User: The target is large ribosomal subunit protein uL23c: MQIDTEIIKKPLLSDKTLRLINNNQYSFLVTKKSNKIEIKAAIEKLFNVKIKKVNTITRPIKQRRIGRFIGTKPLFKKAIITLEPNQKIQLFQEE

The starting antibody Fv, numbered sequentially along each chain, is: VH: QLQLQESGPGLVKPSETLTLTCTVSGGSVSSRNNFWVWIRQPPGKGLEWIGHIYDLRYTDYNPSLKSRVTVSVDTSKNQFSLKLNSVAATDTALYYCARLVVTRSPSRLDIWGQGTLVTVSS VL: QSALTQPASVSGSPGQSITISCTGTSSDVKIGNFLSWYQQHPGKAPELMIYKVSKRASGVSDRFSGSKSGNTASLTISGLQAEDEADYYCSSLTDYNLLVFGGGTKLTVL

Computed backbone of the complex, before any changes:
């Protein structure tokens, strides 16, 4: 099976996603057409970890202003992965 | 002590490409808990985030500049760089490099370079 | 237009307290725990004053305090002094790792 790791675009490092790391959950921006099986395989390959489950959220972002409309942002997909026990992804080091 | 120093041309002609380099000393550009950040400030105006790179490969750019901007890292020189294509007079600004530390105890842009003025003029 | 809105200027007399506001301007930019405040004196690089909404950076006077209510963060400077005259910027990292600055507030000490 060929594993396309380029479907994983970047880790998401917001207030919410950083708190989820305490629950062994990590958030990534992924390509819109990726599915959970592909995401699991890609992250396991990239970070050499075992994933318990993958949840995905497709989130349309449209910004409208009264009387002014420049365009719409592209759709994107957020993946929230839960690792098996005793697994970690080293996104940063503690202070 | 980590320090950042901007370098590059002070004058660039319209339509050309601006390239700036930030030299990191007292630390490593390869550090995984740091975003390496470019920010600019047009004369008399506010701060504008340009873009950043982290974990040697992930980049984010200001949507208003995204089509013209590239941020990169040279680990062998312990530097990170800004490339801004097709400059115009509106790109005249003081350019800063900075470090954003991203950890469980989040800090912000705690280390800044002194800034380098770039003028876009014929 | 910045996604974080600050007043263009505020002023106060020595000894007074003043407050500078910073408000998210869209549904995609919310004031979270990554909000920071920067002070910039003329001709100098900005300096970190407050991070994580209310934490003072090392060496920052306890006259500076930060708080948040709803989608508005506030920087309060008590016992205003002449050296507090500077530009102040709020900043936040969005859910998509984008860094945003407010438009800046010029503080004048009368």
């Amino acid at each position: 099976m060929q594993i396309d790791t380029e479907i994983i675009k970047k880790p998401l490092l917001s207030d919410k996603t950083l708190r989820l790391i305490n629950n062994n959950q990590y958030s990534f921006l992924v390509t819109k057409k990726s599915n959970k099986i592909e995401i699991k395989a890609a992250i396991e390959k990239l970070f050499n970890v075992k994933i318990k489950k993958v949840n995905t959220i497709t989130r349309p972002i449209k910004q409208r202003r009264i009387g002014r409309f420049i365009g719409t942002k592209p759709l994107f997909k957020k993946a929230i992965i839960t690792l098996e026990p005793n697994q970690k992804i080293q996104l940063f080091q503690e202070e | 002590q980590l320090q950042l120093q901007e370098s590059g041309p002070g004058l660039v002609k319209p339509s050309e490409t601006l390239t700036l380099t930030c030299t990191v000393s007292g630390g490593s550009v390869s550090s995984r808990n740091n975003f390496w950040v470019w920010i600019r400030q047009p004369p008399g105006k506010g701060l504008e985030w340009i873009g950043h790179i982290y974990d040697l490969r992930y980049t984010d750019y200001n949507p208003s500049l995204k089509s013209r901007v590239t941020v990169s890292v040279d680990t062998s020189k312990n530097q990170f760089s800004l490339k801004l294509n097709s400059v115009a007079a509106t790109d005249t600004a003081l350019y800063y490099c900075a470090r954003l530390v991203v950890t469980r105890s989040p800090s912000r842009l705690d280390i800044w370079g002194q800034g380098t003025l770039v003028t876009v003029s014929s | 237009q910045s996604a974080l809105t600050q007043p263009a200027s505020v002023s106060g007399s020595p000894g007074q307290s003043i407050t500078i506001s910073c408000t998210g301007t869209s549904s995609d930019v919310k004031i979270g725990n990554f909000l920071s405040w920067y002070q910039q004196h003329p001709g100098k690089a900005p300096e970190l004053m407050i991070y994580k909404v209310s934490k003072r950076a090392s060496g920052v006077s306890d006259r500076f305090s930060g708080s948040k209510s709803g989608n508005t963060a506030s920087l309060t400077i008590s016992g205003l002094q002449a050296e507090d005259e500077a530009d102040y910027y709020c900043s936040s990292l969005t859910d998509y790792n984008l860094l945003v600055f407010g438009g800046g507030t010029k503080l004048t000490v009368l």

All structures here are computed models, and all binding outcomes are predictions rather than measurements.

Heavy Y58 in CDR-H2 lies against target K9, K10 and P11, while light S26 makes no lasting contact. How does heavy Y58R/light S26N fare against the starting baseline?

Model: It is predicted to fare worse. Heavy R58 hydrogen-bonds to the target K9 backbone but leaves P11, and light N26 only grazes target R64. Losing the ring may hurt, though the substitutions are not separated.

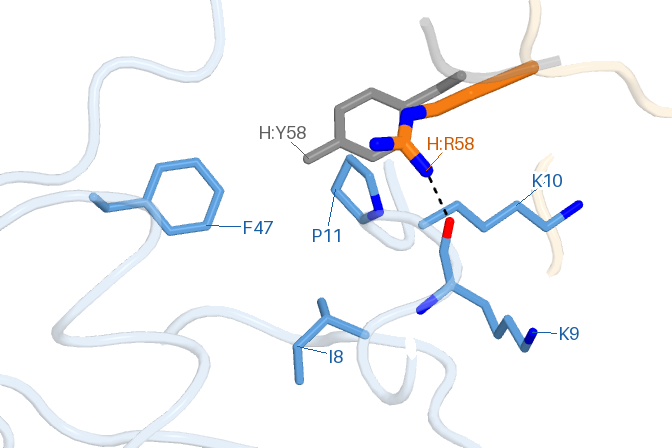
Heavy Y58R beside target K9, K10 and P11, with the old side chain gray, the new one orange and target residues blue. Here and below, any dashes link polar atoms that lie close in one sampled model; the text goes by what most predictions agree on, which may be fewer bonds.

User: In CDR-L3, light Y96 touches target I61, and light N97 hydrogen-bonds to the target backbone at P11 and L13. Does light Y96D/N97W show enhanced affinity?

Model: No, predicted affinity is diminished. The pose shifts, light D96 forms a salt bridge with target R64, and light W97 covers target K10, P11 and L13. These gains may not repay the asparagine's lost hydrogen bonds, but either substitution could be responsible.

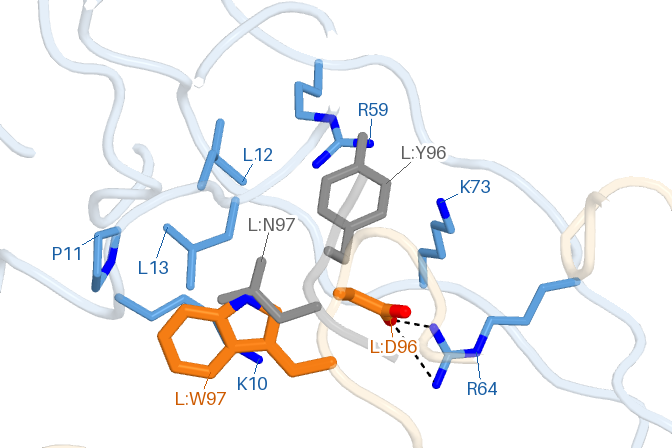
Light Y96D/N97W near target K10, P11, L13 and R64.

User: If we swap in heavy Y58F, at the tyrosine against target K9 through P11, does the binder hold on differently?

Model: Yes, it is predicted to hold on better, and becomes the baseline. In a shifted pose, heavy F58 keeps those contacts and adds target F47, while heavy R57 reaches target L46. Without its hydroxyl, the ring probably suits this nonpolar patch better.

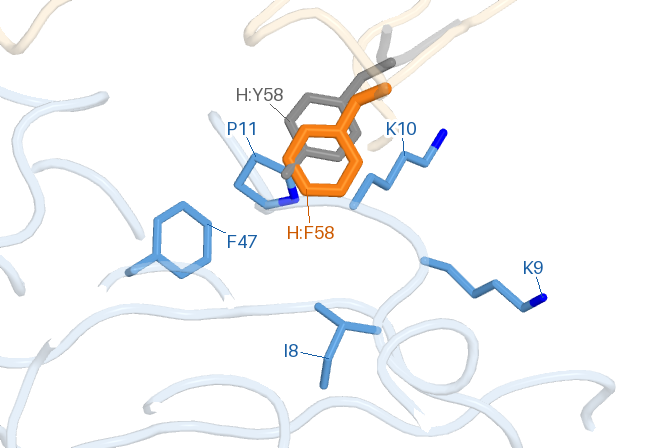
Heavy Y58F beside target K9, K10, P11 and F47.

User: In CDR-H1, heavy N33 now hydrogen-bonds to the target Q93 backbone, and heavy N34 has no consistent partner. Is heavy N33A/N34Q likely to be stickier?

Model: Yes, it is predicted to be stickier, and both substitutions join the baseline. Heavy A33 nestles against target F92 and Q93, while heavy Q34 only brushes Q93. Heavy R32 and Y54 gain hydrogen bonds to target Q93 and L91, respectively. The small alanine may let this segment settle closer, though neither substitution can be credited alone.

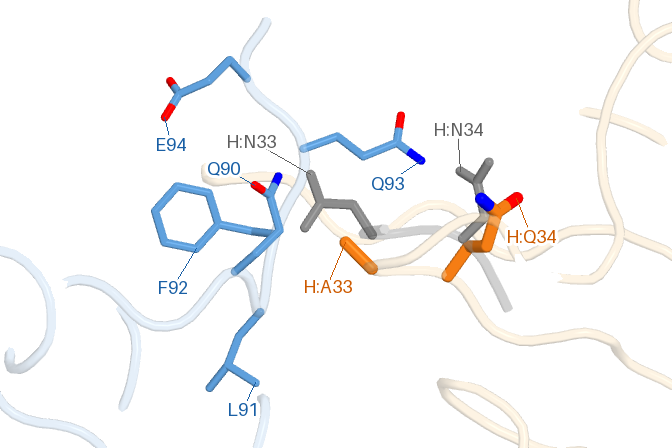
Heavy N33A/N34Q along target Q90 through E94.

User: Light D95 in CDR-L3 rests on target S14. How does light D95E fare?

Model: About equally in the prediction, so the baseline stays. The longer glutamate swaps that contact for a salt bridge with target R59, apparently an even trade.

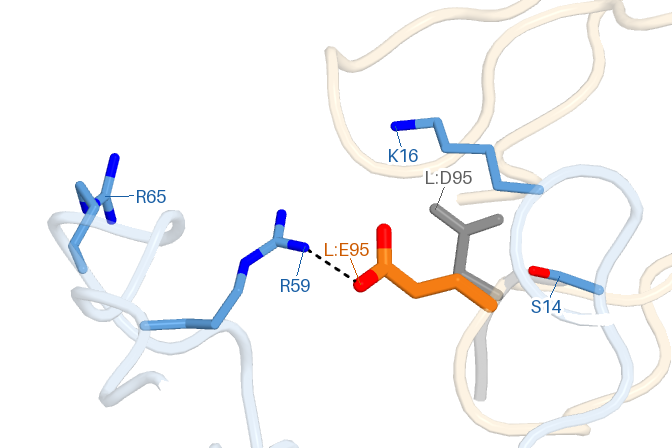
Light D95E near target S14 and R59.

User: Heavy T103 in CDR-H3 contacts target Q93 and E95, hydrogen-bonding to the latter. Does heavy T103N enhance affinity?

Model: No, computed affinity falls. Asparagine loses the hydrogen bond and hardly reaches either residue. Threonine's compact branch probably positions its hydroxyl in a way the amide cannot copy.

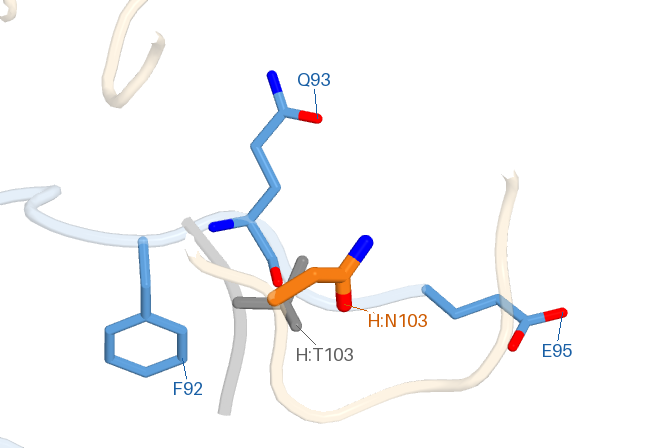
Heavy T103N beside target Q93 and E95.

User: If light D95L replaces the aspartate on target S14, does the hold change?

Model: Yes, the modelled hold weakens. Leucine only skims target L12 and S14. Since glutamate is tolerated, this position seems to prefer an acidic, or at least polar, side chain.

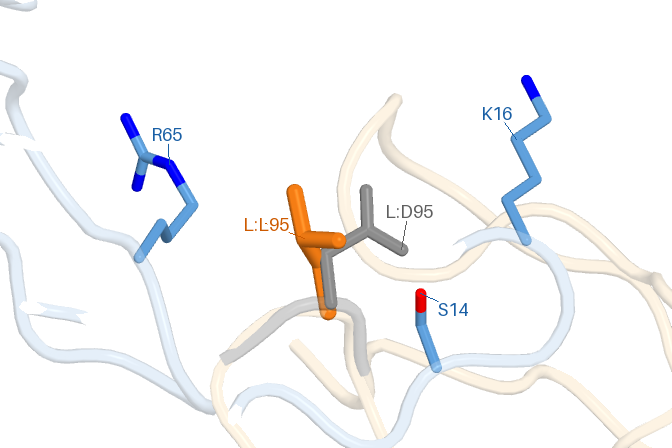
Light D95L near target S14, K16 and R65.

User: Heavy Y54 in CDR-H2 sits against target P11 and L13 and hydrogen-bonds to the target L91 backbone. Is heavy Y54F likely to be stickier?

Model: No, predicted binding is unchanged, and tyrosine stays. Phenylalanine keeps both ring contacts and leans on target L91, which may offset the missing hydrogen bond.

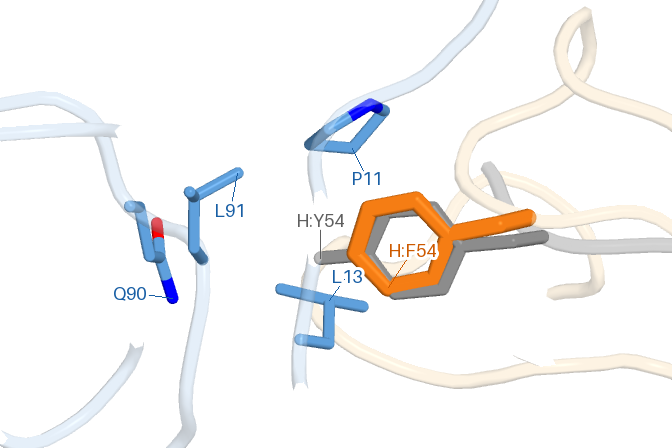
Heavy Y54F among target P11, L13 and L91.

User: Neighbouring heavy D55 just grazes target Q90. How does heavy D55N compare with the baseline?

Model: It is predicted to fare about equally and is not kept. Asparagine makes the same faint contact, suggesting that the charge matters little here.

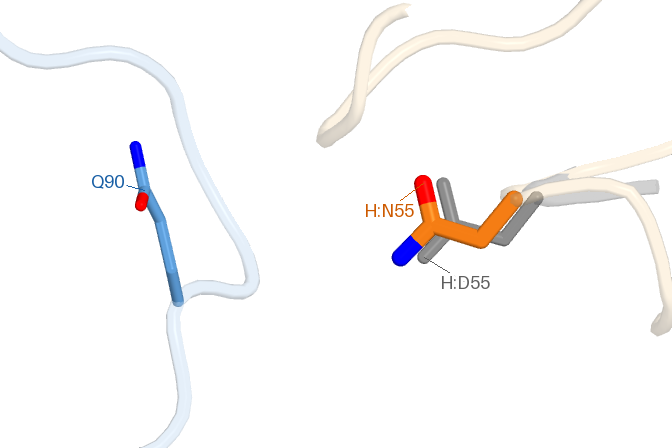
Heavy D55N near target Q90.

User: Heavy F35 in CDR-H1 presses on target L13, and light N33 in CDR-L1 on target D15. Does heavy F35I/light N33I show enhanced affinity?

Model: No, this mutant's predicted affinity is diminished. Light I33 still meets target D15, but heavy I35 scarcely reaches target L13. The pose shifts, and heavy A33 loses target F92 and Q93. The missing ring is a plausible cause, though this pair cannot establish that.

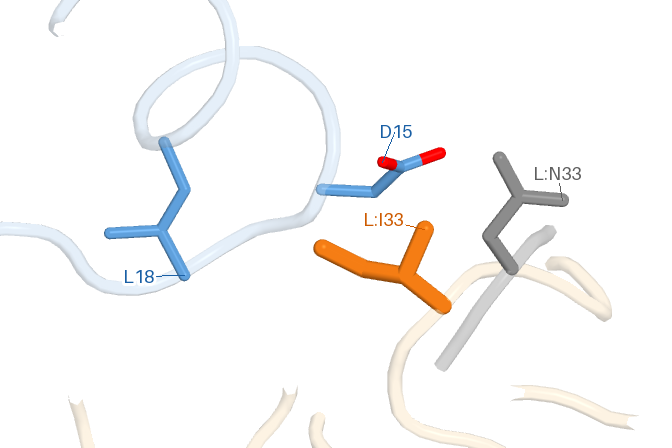
Light N33I beside target D15 and L18.

User: With heavy F35I alone replacing the ring on target L13, does the binder hold on differently?

Model: Yes, it is predicted to lose hold. Contact with target L13 again fades, and heavy R32 loses its hydrogen bond to target Q93. Isoleucine is hydrophobic too, but seems too short to fill the space.

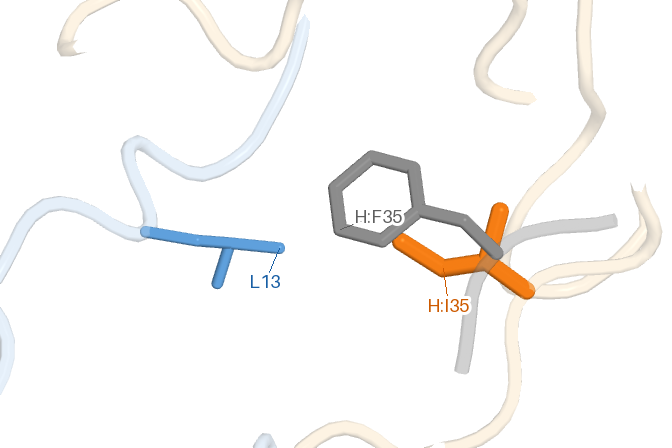
Heavy F35I beside target L13.

User: Heavy D60 in CDR-H2 forms a salt bridge with target K10. Is heavy D60I likely to make the binder stickier?

Model: No, it is predicted to be far less sticky. Isoleucine cannot pair with the lysine's charge and makes little contact with it. A salt bridge appears between heavy R104 and target E94 without rescuing the mutant, so the lost pair looks especially important.

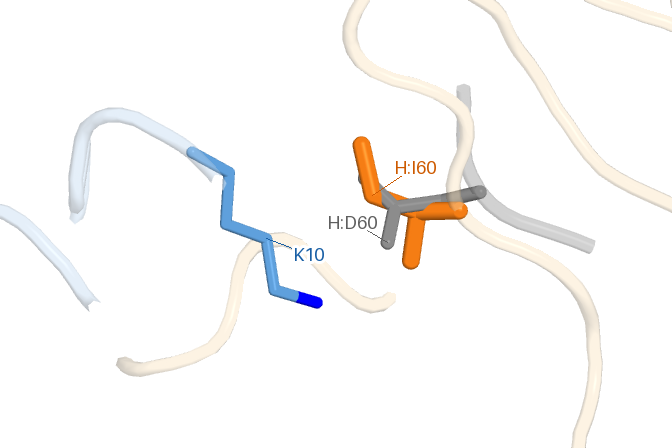
Heavy D60I beside target K10.

User: Heavy V102 in CDR-H3 touches target F92 and bonds backbone to backbone with target Q93. How does heavy V102I fare?

Model: About equally in the model, so valine stays. Isoleucine preserves both interactions, and contacts gained elsewhere bring no clear benefit. Either branched nonpolar side chain seems sufficient.

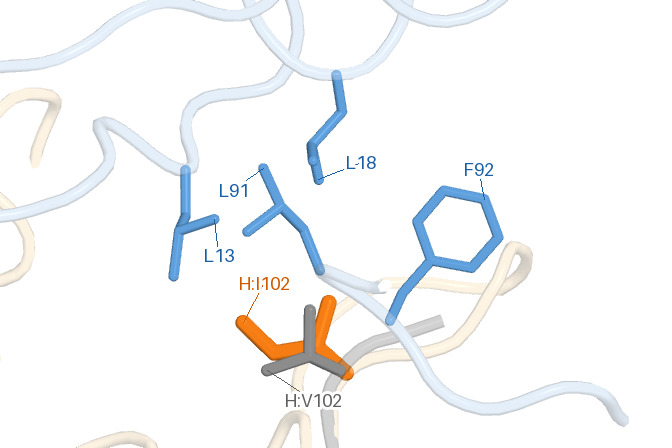
Heavy V102I among target L13, L18, L91 and F92.

User: Light T94 in CDR-L3 has no persistent contact with the target. Does light T94L enhance affinity?

Model: No, predicted affinity drops. Leucine finds no lasting partner either, so direct contacts do not explain this. Neighbouring light D95 loses target S14, which may reflect a change in loop shape.

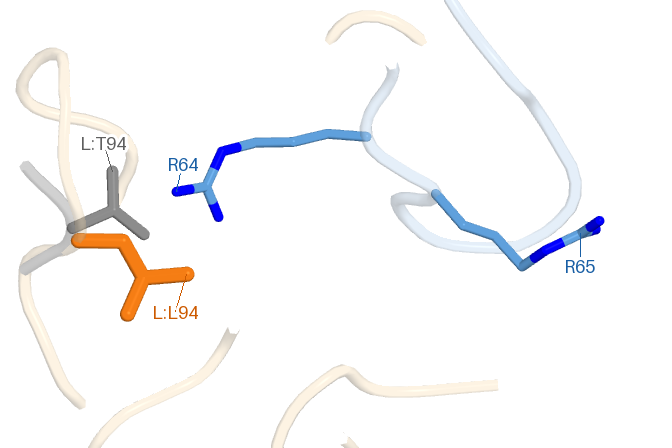
Light T94L with target R64 and R65.

User: Heavy V101 in CDR-H3 lies against target Q93. If we swap in heavy V101S, does the hold change?

Model: Yes, it is expected to loosen. Serine hydrogen-bonds to target Q93, but heavy R32 loses its own bond to that residue, and light F34 leaves target S14. Valine's packing may support the interface better than the new polar bond does.

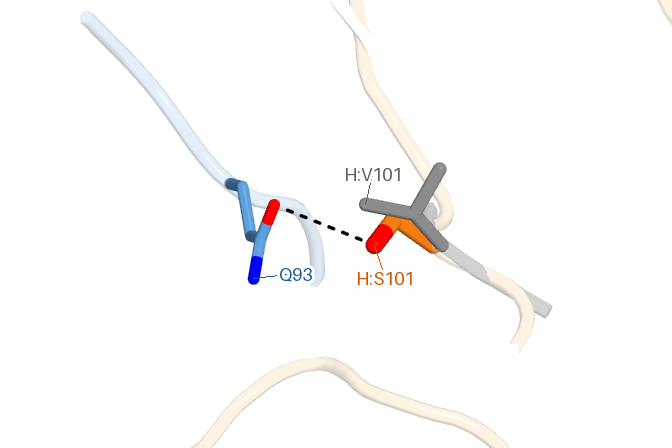
Heavy V101S beside target Q93.

User: Light N33 and D95 contact target D15 and S14, respectively. Is light N33I/D95E likely to be stickier?

Model: No, binding is predicted to be unchanged, and the baseline stands. Both contacts persist, and the light I33 backbone hydrogen-bonds to target D15. That bond needs no particular side chain, which may help explain the tolerance.

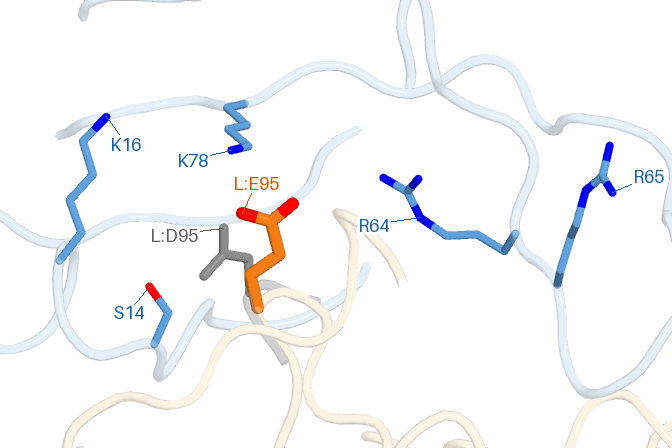
Light D95E near target S14, K16 and R65.

User: Heavy D55 has only its glancing contact with target Q90. How does heavy D55L fare?

Model: It is predicted to fare about equally and is not carried forward. Leucine brushes target P11, F47, Q90 and L91. Heavy R104 gains a salt bridge with target E94 while heavy R32 and Y54 lose hydrogen bonds, so gains and losses may cancel.

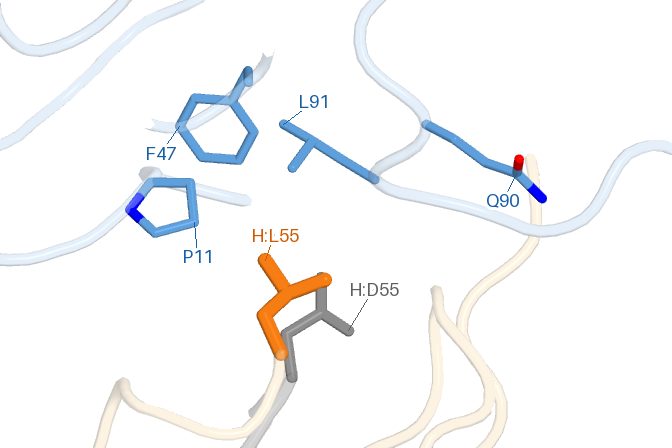
Heavy D55L near target P11, F47, Q90 and L91.

User: Which design is best overall?

Model: Heavy N33A/N34Q/Y58F, with the light chain unchanged. It is predicted to bind far better than the start, with moderate confidence in its modelled interface. Its sequence is: VH: QLQLQESGPGLVKPSETLTLTCTVSGGSVSSRAQFWVWIRQPPGKGLEWIGHIYDLRFTDYNPSLKSRVTVSVDTSKNQFSLKLNSVAATDTALYYCARLVVTRSPSRLDIWGQGTLVTVSS VL: QSALTQPASVSGSPGQSITISCTGTSSDVKIGNFLSWYQQHPGKAPELMIYKVSKRASGVSDRFSGSKSGNTASLTISGLQAEDEADYYCSSLTDYNLLVFGGGTKLTVL

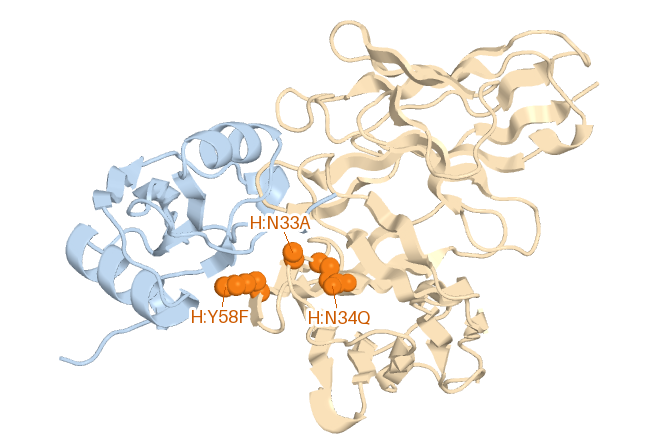
The final complex, with the target pale blue, the binder pale orange and the heavy N33A/N34Q/Y58F side chains as orange spheres.

User: What does this target want from a binder?

Model: The predictions favor gripping two stretches. Along target K9 through D15, they favor heavy D60 pairing with target K10, and aromatic rings at heavy 35, 54 and 58 covering target P11, L13 and F47. Phenylalanine does best at heavy 58, while heavy 54 takes either tyrosine or phenylalanine. Light N97 supplies hydrogen bonds to the target backbone, and light 95 suits an acidic residue.

Along target Q90 through E95, they favor small heavy A33 together with heavy Q34, valine at heavy 101, valine or isoleucine at heavy 102, and heavy T103 bonding to target E95.

Above all, they argue against removing the salt bridge to target K10. They also disfavor shortening heavy F35, putting serine at heavy 101 or asparagine at heavy 103, and placing leucine at light 94 or 95. Heavy 55 tolerates change without predicted gain.